# Nanobody design against a carboxypeptidase regulatory-like domain

The target is a carboxypeptidase regulatory-like domain-containing protein from Natrialba, and the sequence used may be a single domain of it.

Target sequence: MATSRQLTVDLADTEAIIGRPLTIRVRDSSCRPVEGATVRTATGSKTARTNADGYCQLTFHSPGFWQLFVTRDSDERHTYRPTTTLVRAITAGAATQRTRRAIACRV

Starting nanobody: QVQLQESGGGLVQPGGSLRLSCAASGSIYDFYYAGWYRQVPGKERELVATISSDGNTLFADSARGRFTISRGNAKNTVYLQMNNLKPEDTAVYYCWSIDESRGWVPTWGQGTQVTVSS

Predicted structure:
């Protein structure tokens, strides 16, 4: 019987610098990495899949707010409940000196 | 194949209200996420609001406090109530939805024009 895993998403910074990659990690609610998850914008203009350690990267090229959707196709062992988060893409000149990490896994 | 149809757009004065509707064609259509994006010519589509199957909502900063999003009783309709409209809200509004049965690829409507002008 397949068990349900709730996806979580960690962002290295909730403010992405235009032209620079944003590092994203996908885990479940028990902080286990999730391989093969898709992180995408609603239009699909930015899409990435997580590696074995649950990491991927996206790069933004225009300022604005983007909603990211994190999904993973079910398999025989697991179903995956998706999650979503916001990223603000900004120019390097508008960036603060401090990162704004968003860490969902706080065990 | 599910198709989405927006309605409710139009011309409105600043401070006015509009209610956008998004209806799915065919049988009752369940979504995991659905919502509204908008687009000004020459720019990318930007988030307005989304709603999950559990009823959780998410709003762009520009919409928070002025807009609400809800789903209809039949679960095949999503509404965007827009209050206190500003000229900056002028755009084509697109509804969209995603679910696992469609491979997590969004389905988009054709868009409805909202114009806020005195």
């Amino acid at each position: 019987m397949a068990t349900s895993r709730q996806l979580t998403v960690d962002l290295a910074d909730t403010e992405a610098i235009i032209g620079r990659p944003l590092t994203i990690r996908v885990r479940d609610s028990s902080c286990r990495p999730v391989e093969g998850a898709t992180v995408r914008t609603a239009t699909g203009s930015k899409t990435a899949r997580t590696n074995a350690d649950g990491y991927c990267q996206l790069t933004f090229h225009s300022p604005g707010f983007w909603q990211l959707f994190v999904t993973r196709d079910s398999d025989e062992r697991h179903t995956y409940r998706p999650t979503t988060t916001l990223v603000r893409a900004i120019t390097a000149g508008a960036a603060t000196q401090r990162t704004r990490r968003a860490i969902a896994c706080r065990v | 194949q599910v198709q989405l149809q927006e309605s409710g757009g139009g011309l409105v004065q600043p401070g006015g209200s509009l209610r956008l509707s998004c209806a799915a064609s065919g049988s009752i259509y369940d979504f995991y996420y659905a919502g509204w994006y908008r687009q000004v010519p020459g720019k990318e589509r930007e988030l307005v609001a989304t709603i999950s199957s559990d009823g959780n909502t998410l709003f762009a900063d520009s919409a928070r406090g002025r807009f609400t999003i809800s789903r209809g009783n039949a679960k095949n309709t999503v509404y965007l109530q827009m209050n206190n409209l500003k000229p900056e809200d002028t755009a084509v509004y697109y509804c969209w939805s995603i679910d696992e049965s469609r491979g997590w690829v969004p389905t988009w409507g054709q868009g409805t024009q909202v114009t806020v002008s005195s």

The site lies mostly on strands, where the target's hydrophobic F65, F69 and L86 mix with polar Q67, T71 and T84 and positively charged R40 and R88. Loops add A42, T43, S45 and P82.

All structures and outcomes here are computed rather than measured, so they may be mistaken. Each round makes replacements in the baseline, the best nanobody so far, and is compared with it. Residues are numbered sequentially along each chain, not by an antibody scheme.

## Round 1: Y32T + Y33V + P106W

In the binder's CDR1, Y32 rests on target P82 and Y33 on F69, P82 and T84, while P106 in CDR3 grazes R40 and A42. What happens if both tyrosines shrink and the proline grows?

Result: A large predicted loss. No reliable pose emerges. Threonine and valine probably cover less surface than the rings, though the new tryptophan could also interfere.

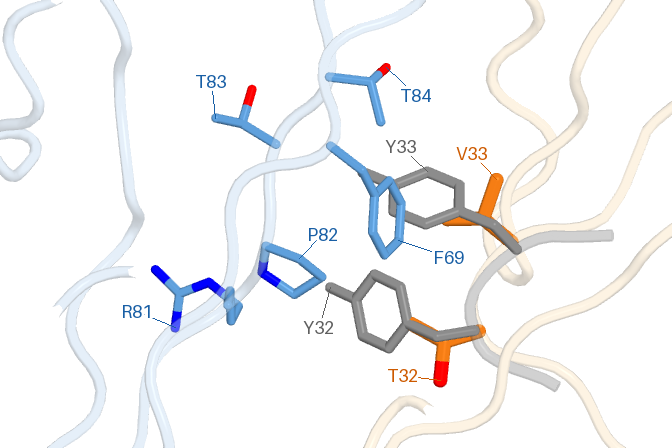
Y33V and Y32T near target F69, P82 and T84, with old side chains gray, new ones orange and target residues blue. Each close-up shows one of several predicted models, with close polar atoms joined by dashes; the discussion ignores those that don't recur across predictions.

## Round 2: Y33D + T50Y + P106Y

Binder Y33 covers target F69, P82 and T84, T50 in CDR2 hydrogen-bonds to Q67, and P106 skims R40 and A42. How do an acid and two new rings fare?

Result: The variant ranks far worse, with no dependable pose. Aspartate seems ill-suited to the greasy F69 and P82, but either tyrosine might also crowd the interface.

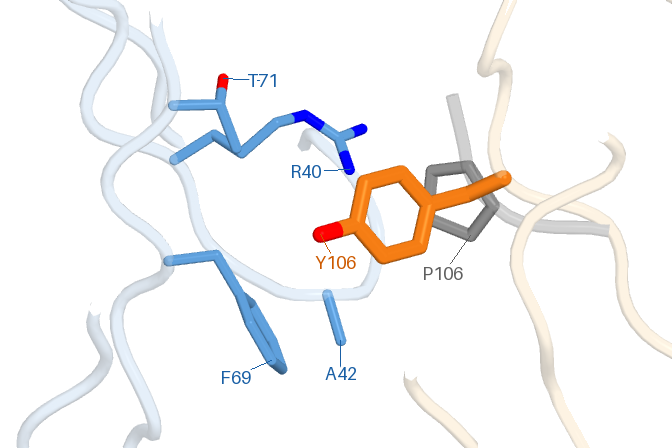
P106Y, laid onto the baseline's pose, near target R40, A42, F69 and T71.

## Round 3: W104F

W104 in CDR3 lies against target T71 and P82, and its backbone hydrogen-bonds to R40. Can a smaller aromatic stand in?

Result: This replacement alone is predicted to be strongly deleterious, and the pose becomes uncertain. In this baseline, tryptophan may seat the loop in a way phenylalanine cannot.

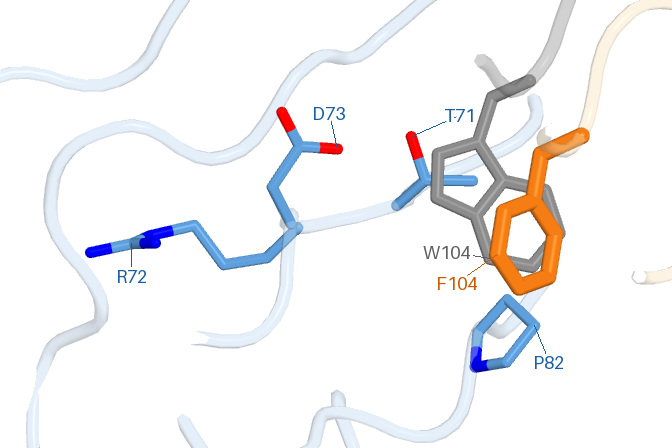
W104F near target T71, D73 and P82.

## Round 4: P106G

Binder P106 only brushes target R40 and A42. What does removing its side chain do?

Result: A predicted loss. G106 holds no steady contact, binder Y33 loses P82, and W104 loses T71. Flexible glycine may loosen CDR3, with effects that reach beyond its own position.

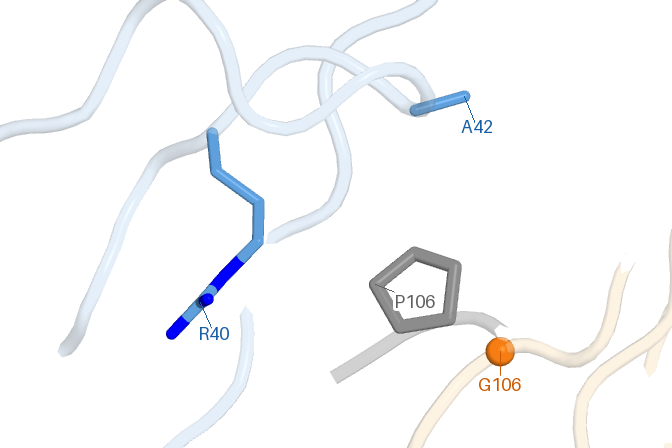
P106G near target R40 and A42.

## Round 5: Y32T + W104Y + P106S

Binder Y32 and W104 both meet target P82, W104 also reaches T71 and R40, and P106 grazes R40 and A42. Do hydroxyl-bearing side chains suit these positions?

Result: The combination ranks far worse and yields no trustworthy pose. Thinner packing around P82 is one possible cause, but the replacements cannot be separated.

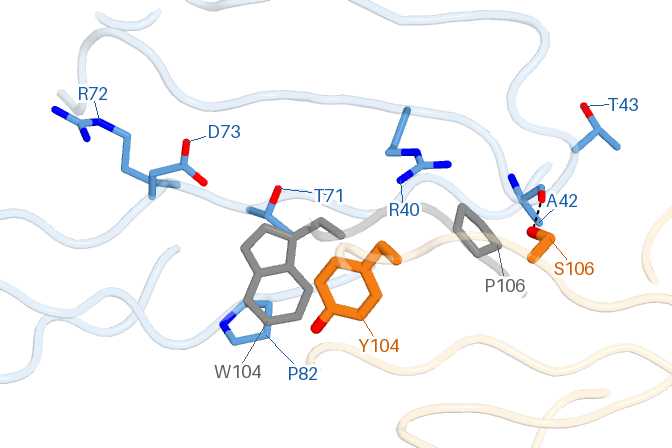
W104Y and P106S near target R40, A42, T71 and P82.

## Round 6: L58M + R102E + V105I

L58 in CDR2 sits against target Q67 and L86. In CDR3, R102 has no steady contact and V105 just reaches R40. What comes of two conservative swaps and a charge reversal?

Result: They are predicted to be deleterious. M58 keeps L86 but not Q67, and neither E102 nor I105 engages the target. The lost packing may matter, or the CDR3 changes may act indirectly.

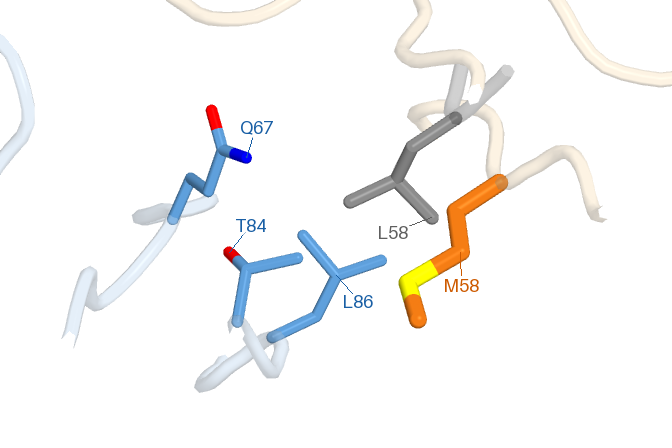
L58M near target Q67, T84 and L86.

## Round 7: N56S + L58M + I98M

N56 in CDR2 has no lasting contact, L58 touches target Q67 and L86, and I98 in CDR3 touches F69. How does the design respond to a serine and two methionines?

Result: A predicted gain, and all three enter the baseline. M58 spans Q67, T84 and L86, M98 keeps F69, and S56 stays free. Binder L47 also picks up F65. Flexible methionines may fit this surface well, but L58M also appears in round 6, so its effect seems to depend on its partners.

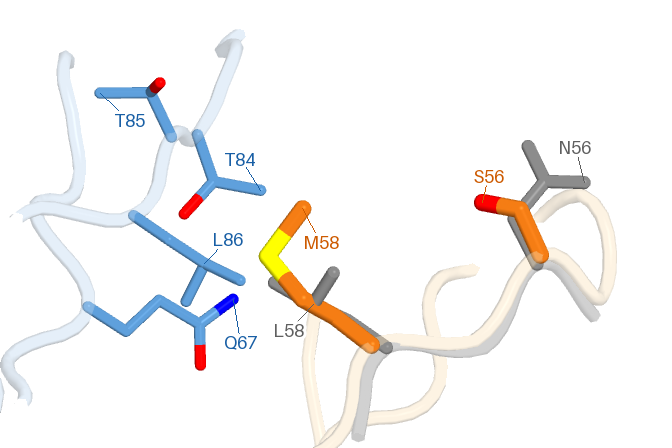
L58M and N56S with target Q67, T84 and L86.

## Round 8: T50W

Binder T50 both touches and hydrogen-bonds to target Q67. What does a much larger side chain do here?

Result: It ranks worse. W50 lies on Q67 and T84 without the hydrogen bond, although binder Y37 gains one to Q67. M58 loses Q67 and T84, and L47 loses F65, suggesting that the bulky ring displaces its neighbours.

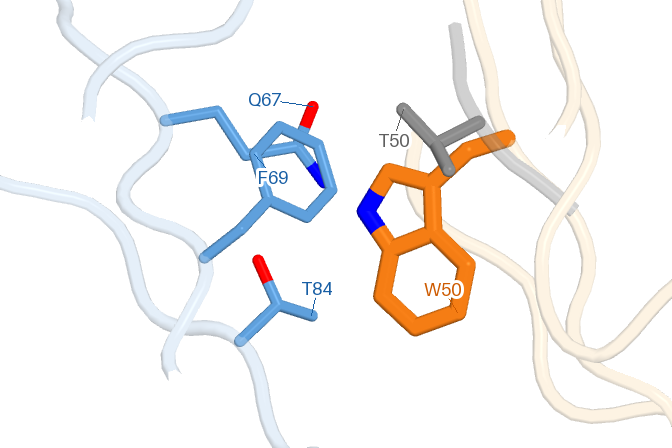
T50W near target Q67, F69 and T84.

## Round 9: Y32S + Y33E + F59Y

Binder Y32 and Y33 share target P82, Y33 also covers F69 and T84, and F59 in CDR2 grazes F65 and L86. What if all three become more polar?

Result: The predicted loss is large, with no credible pose. Serine and glutamate are probably poor substitutes for rings on a hydrophobic patch, while the part played by F59Y is unknown.

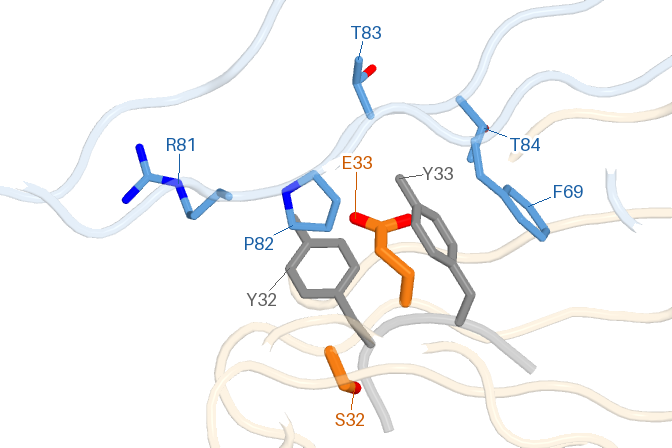
Y33E and Y32S near target F69, P82 and T84.

## Round 10: D30S

D30 in CDR1 makes no steady contact with the target. Does removing its charge matter?

Result: The replacement is predicted to be beneficial and joins the baseline. S30 makes no steady contact either, so contacts do not explain the gain. An effect on loop shape or overall charge is possible.

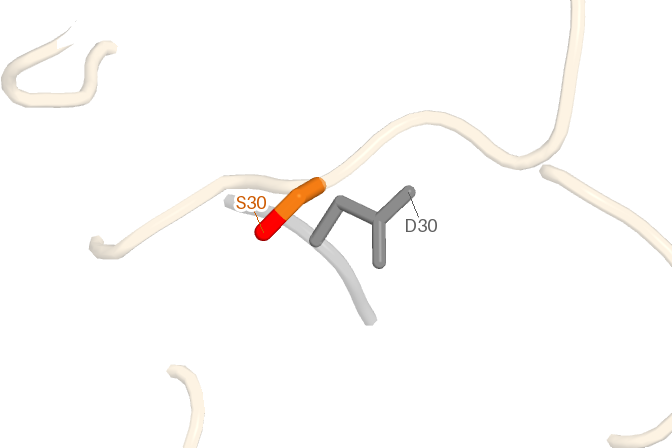
D30S, with no target residue close enough to be drawn.

## Round 11: Y33I + M98L + G103S

Binder Y33 covers target F69, P82 and T84, M98 also meets F69, and G103 in CDR3 brushes D73. Can branched side chains take over at F69 while the glycine becomes serine?

Result: This design ranks far worse, and its placement is unreliable. Hydrophobicity alone may be insufficient at F69, or serine may restrict a turn in CDR3.

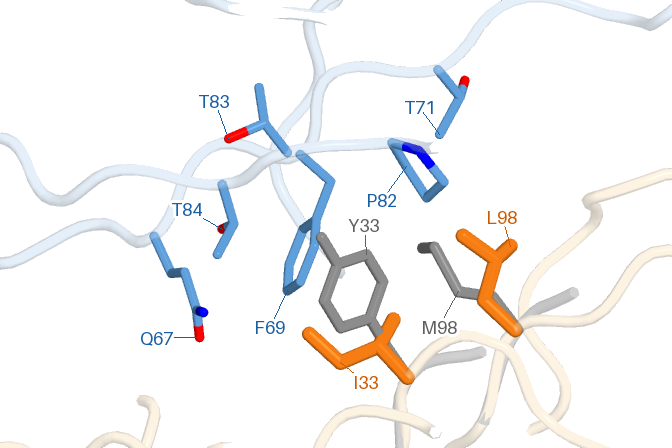
Y33I and M98L, laid onto the baseline's pose, near target F69, P82 and T84.

## Round 12: M58N + W104N + P106D

Binder M58 lies on target Q67, T84 and L86, W104 on T71 and P82, and P106 now on R40 and A42. What follows when these hydrophobic residues turn polar or charged?

Result: Together they give a predicted gain and are carried forward. D106 forms a salt bridge with R40, N104 keeps T71, and N58 keeps Q67 and L86. Elsewhere, binder E44 gains a hydrogen bond to S45, D61 packing on F65, and M98 packing on T71, while E100 loses its hydrogen bonds to S74. The new charge pair may offset the lost tryptophan, though no variant isolates it.

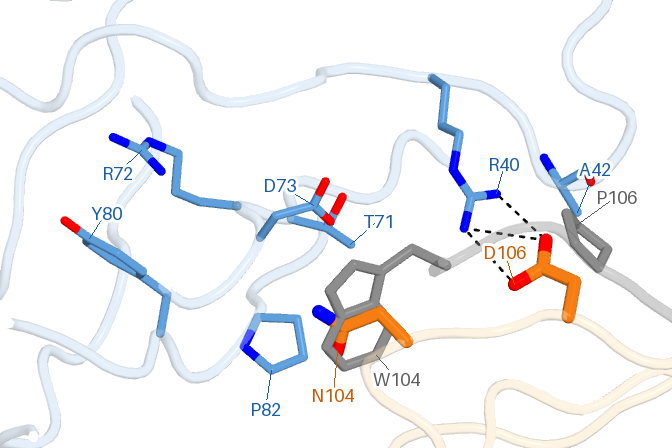
W104N and P106D near target R40, T71 and P82.

## Round 13: N58G + F59T + M98L

Binder N58 touches target Q67 and L86, F59 skims F65, and M98 now stretches across F69, T71 and P82. How do shorter side chains fare?

Result: They are predicted to be strongly deleterious, leaving no convincing pose. Leucine may lack methionine's reach, and trimming CDR2 could remove further support.

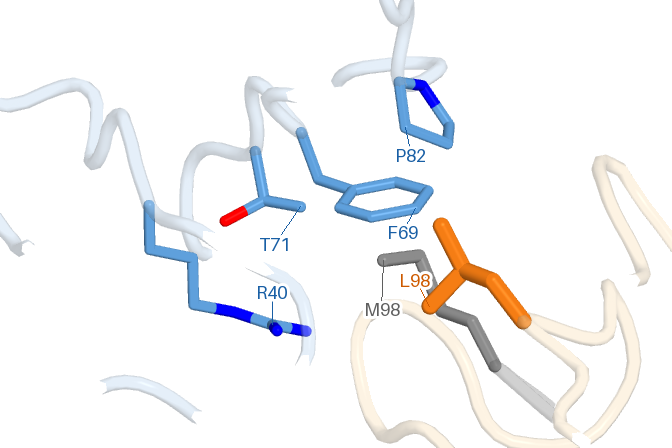
M98L near target F69, T71 and P82.

## Round 14: Y32D + N58Q + F59Y

Binder Y32 rests on target P82, N58 meets Q67 and L86, and F59 grazes F65. What is the effect of an acid in CDR1 with two modest CDR2 changes?

Result: A large predicted loss, without a reliable pose. Putting a charge against proline is the most drastic change chemically, but the other two cannot be cleared.

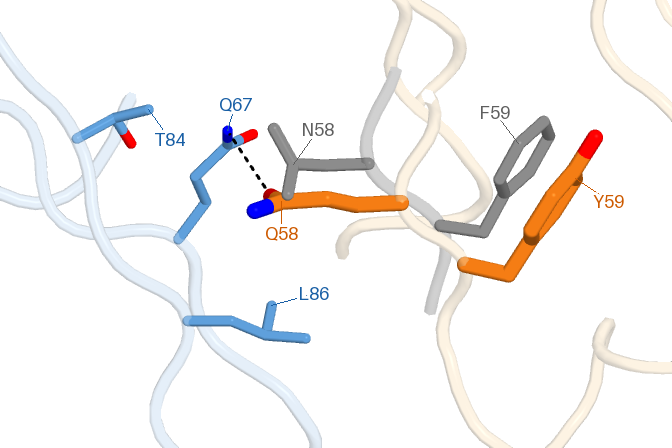
N58Q and F59Y with target Q67, T84 and L86.

## Round 15: Y33A + F59Y + D106N

Binder Y33 now covers target F69, P82, T83 and T84 and hydrogen-bonds to the P82 backbone. F59 brushes F65, and D106 pairs with R40. What if the first loses its ring, the second gains a hydroxyl and the third turns neutral?

Result: The variant ranks far worse and cannot be placed with confidence. Alanine cannot match tyrosine's packing and asparagine cannot form a salt bridge, so either may contribute.

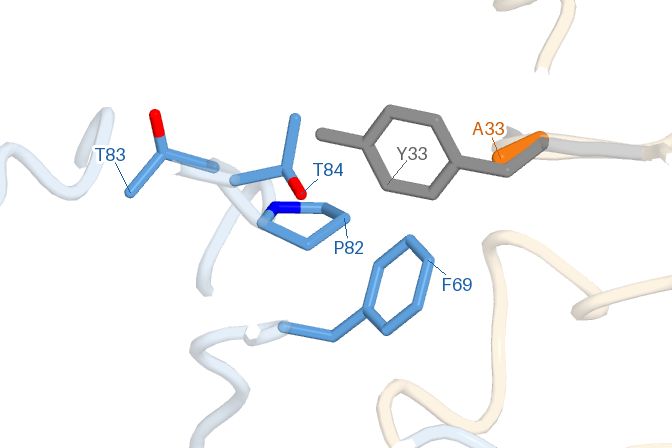
Y33A, laid onto the baseline's pose, near target F69, P82, T83 and T84.

## Round 16: T50W + N58T + D106L

Binder T50 hydrogen-bonds to target Q67, N58 touches Q67 and L86, and D106 pairs with R40. Does a more hydrophobic set suit this surface?

Result: The predicted loss is large, and the pose shifts. W50 spreads over Q67, T84, T85 and L86, T58 hardly reaches L86, and L106 meets F69 instead of R40. Binder Y33 loses F69 and P82, and E44 its bond to S45. The new packing apparently comes at the expense of better-suited contacts.

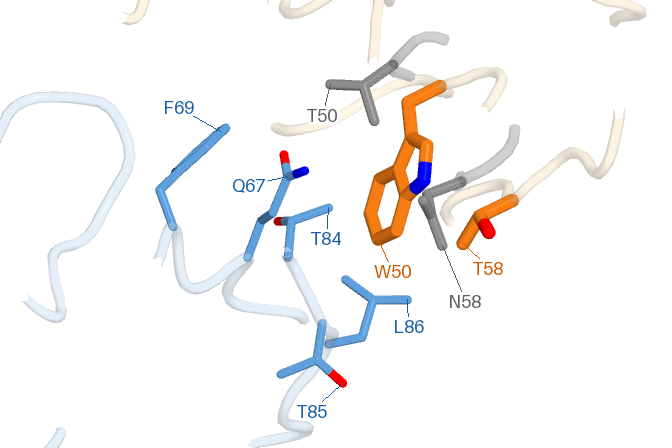
T50W and N58T near target Q67, T84, T85 and L86.

## Round 17: Y33L + T50H + F59T

Binder Y33 covers the target patch around F69 and P82, T50 bonds to Q67, and F59 skims F65. Can leucine, histidine and threonine fill these roles?

Result: The set is predicted to be strongly deleterious, with no dependable pose. Leucine lacks tyrosine's flat ring and hydroxyl, and histidine, though polar, may be too large beside Q67.

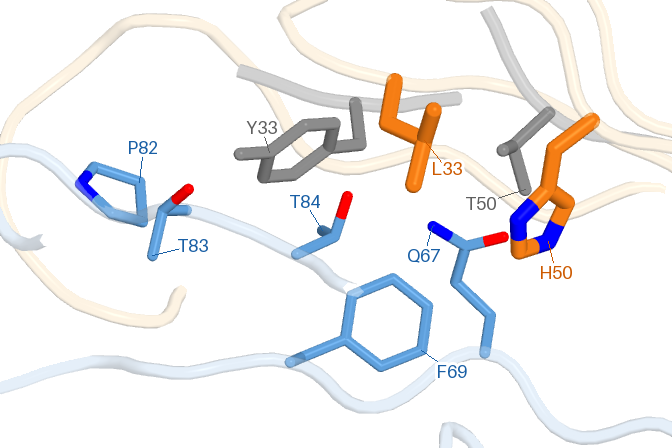
Y33L and T50H near target Q67, F69, P82 and T84.

## Round 18: Y32E + T50F + F59G

Binder Y32 touches target P82, T50 bonds to Q67, and F59 grazes F65. What happens when two rings go and one appears at position 50?

Result: This too ranks far worse, and the pose is unresolved. Phenylalanine's side chain cannot hydrogen-bond to Q67, glutamate is an unlikely partner for P82, and glycine may loosen CDR2.

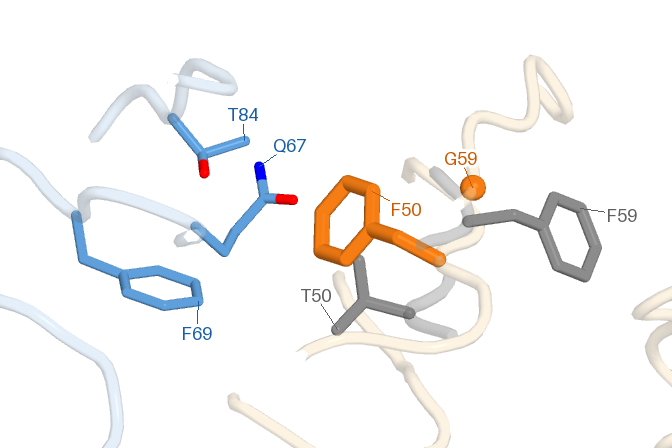
T50F and F59G with target Q67, F69 and T84.

## Round 19: Y33D + W96F + D106S

Binder Y33 covers target F69 and P82 through T84, W96 in CDR3 lies on A42 and F69, and D106 pairs with R40. How does shrinking all three turn out?

Result: A large predicted loss, again without a trustworthy pose. Less cover for F69 and no charge opposite R40 are both plausible causes.

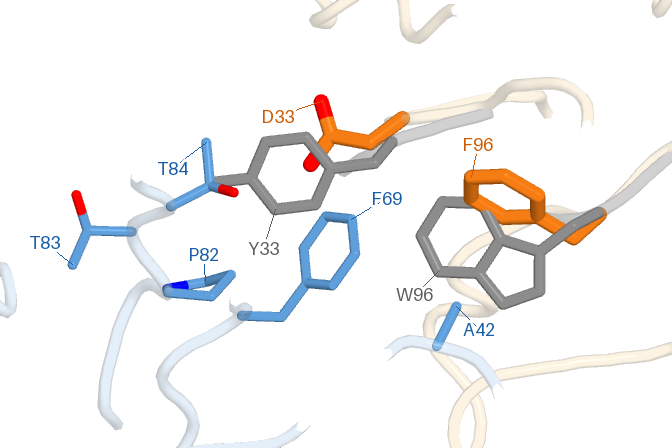
Y33D and W96F, laid onto the baseline's pose, near target A42, F69 and P82.

## The final design

The best design comes from round 12 and carries D30S + N56S + L58N + I98M + W104N + P106D. It ranks far better than the start, and its interface is predicted with confidence.

Final nanobody: QVQLQESGGGLVQPGGSLRLSCAASGSIYSFYYAGWYRQVPGKERELVATISSDGSTNFADSARGRFTISRGNAKNTVYLQMNNLKPEDTAVYYCWSMDESRGNVDTWGQGTQVTVSS

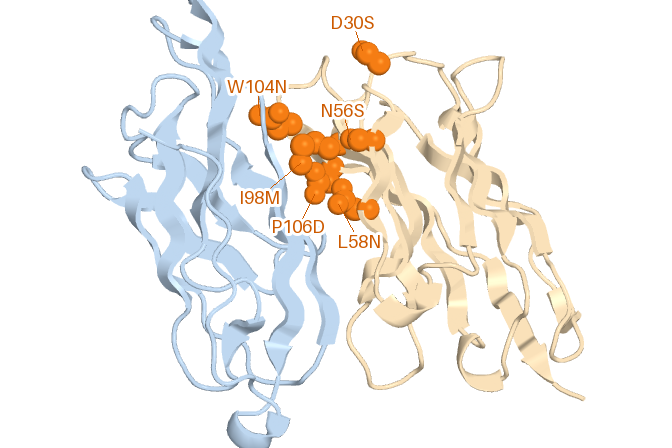
The whole final complex, with the target pale blue, the binder pale orange and side chains that differ from the start as orange spheres.

## What this target wants from a binder

The predictions favor broad hydrophobic cover of target F69 and P82, supplied by the binder's aromatic Y32, Y33 and W96 and its flexible M98. Every variant replacing Y32 or Y33 ranks far worse, though each carries other replacements too.

Around that core, they favor compact polar side chains: T50 bonding to target Q67, N58 against Q67 and L86, N104 on T71, and acidic D106 opposite R40. The last three are supported only as a set. Serine is preferred to aspartate at position 30, for reasons the contacts leave open.

The binder's framework completes the modelled interface. Y37, R45 and W108 pack against the target's A42 and T43 loop, L47 meets F65 and Q67, E44 bonds to S45, and D61 pairs with R88, although binder R64 puts a like charge nearby.

The predictions argue against bulky rings at position 50 and, in the starting design, against glycine at 106 or phenylalanine at 104. With less certainty, because the replacements come in groups, they also discourage small or acidic residues at 32 and 33, changes to F59, leucine at 98, and giving up the charge of D106.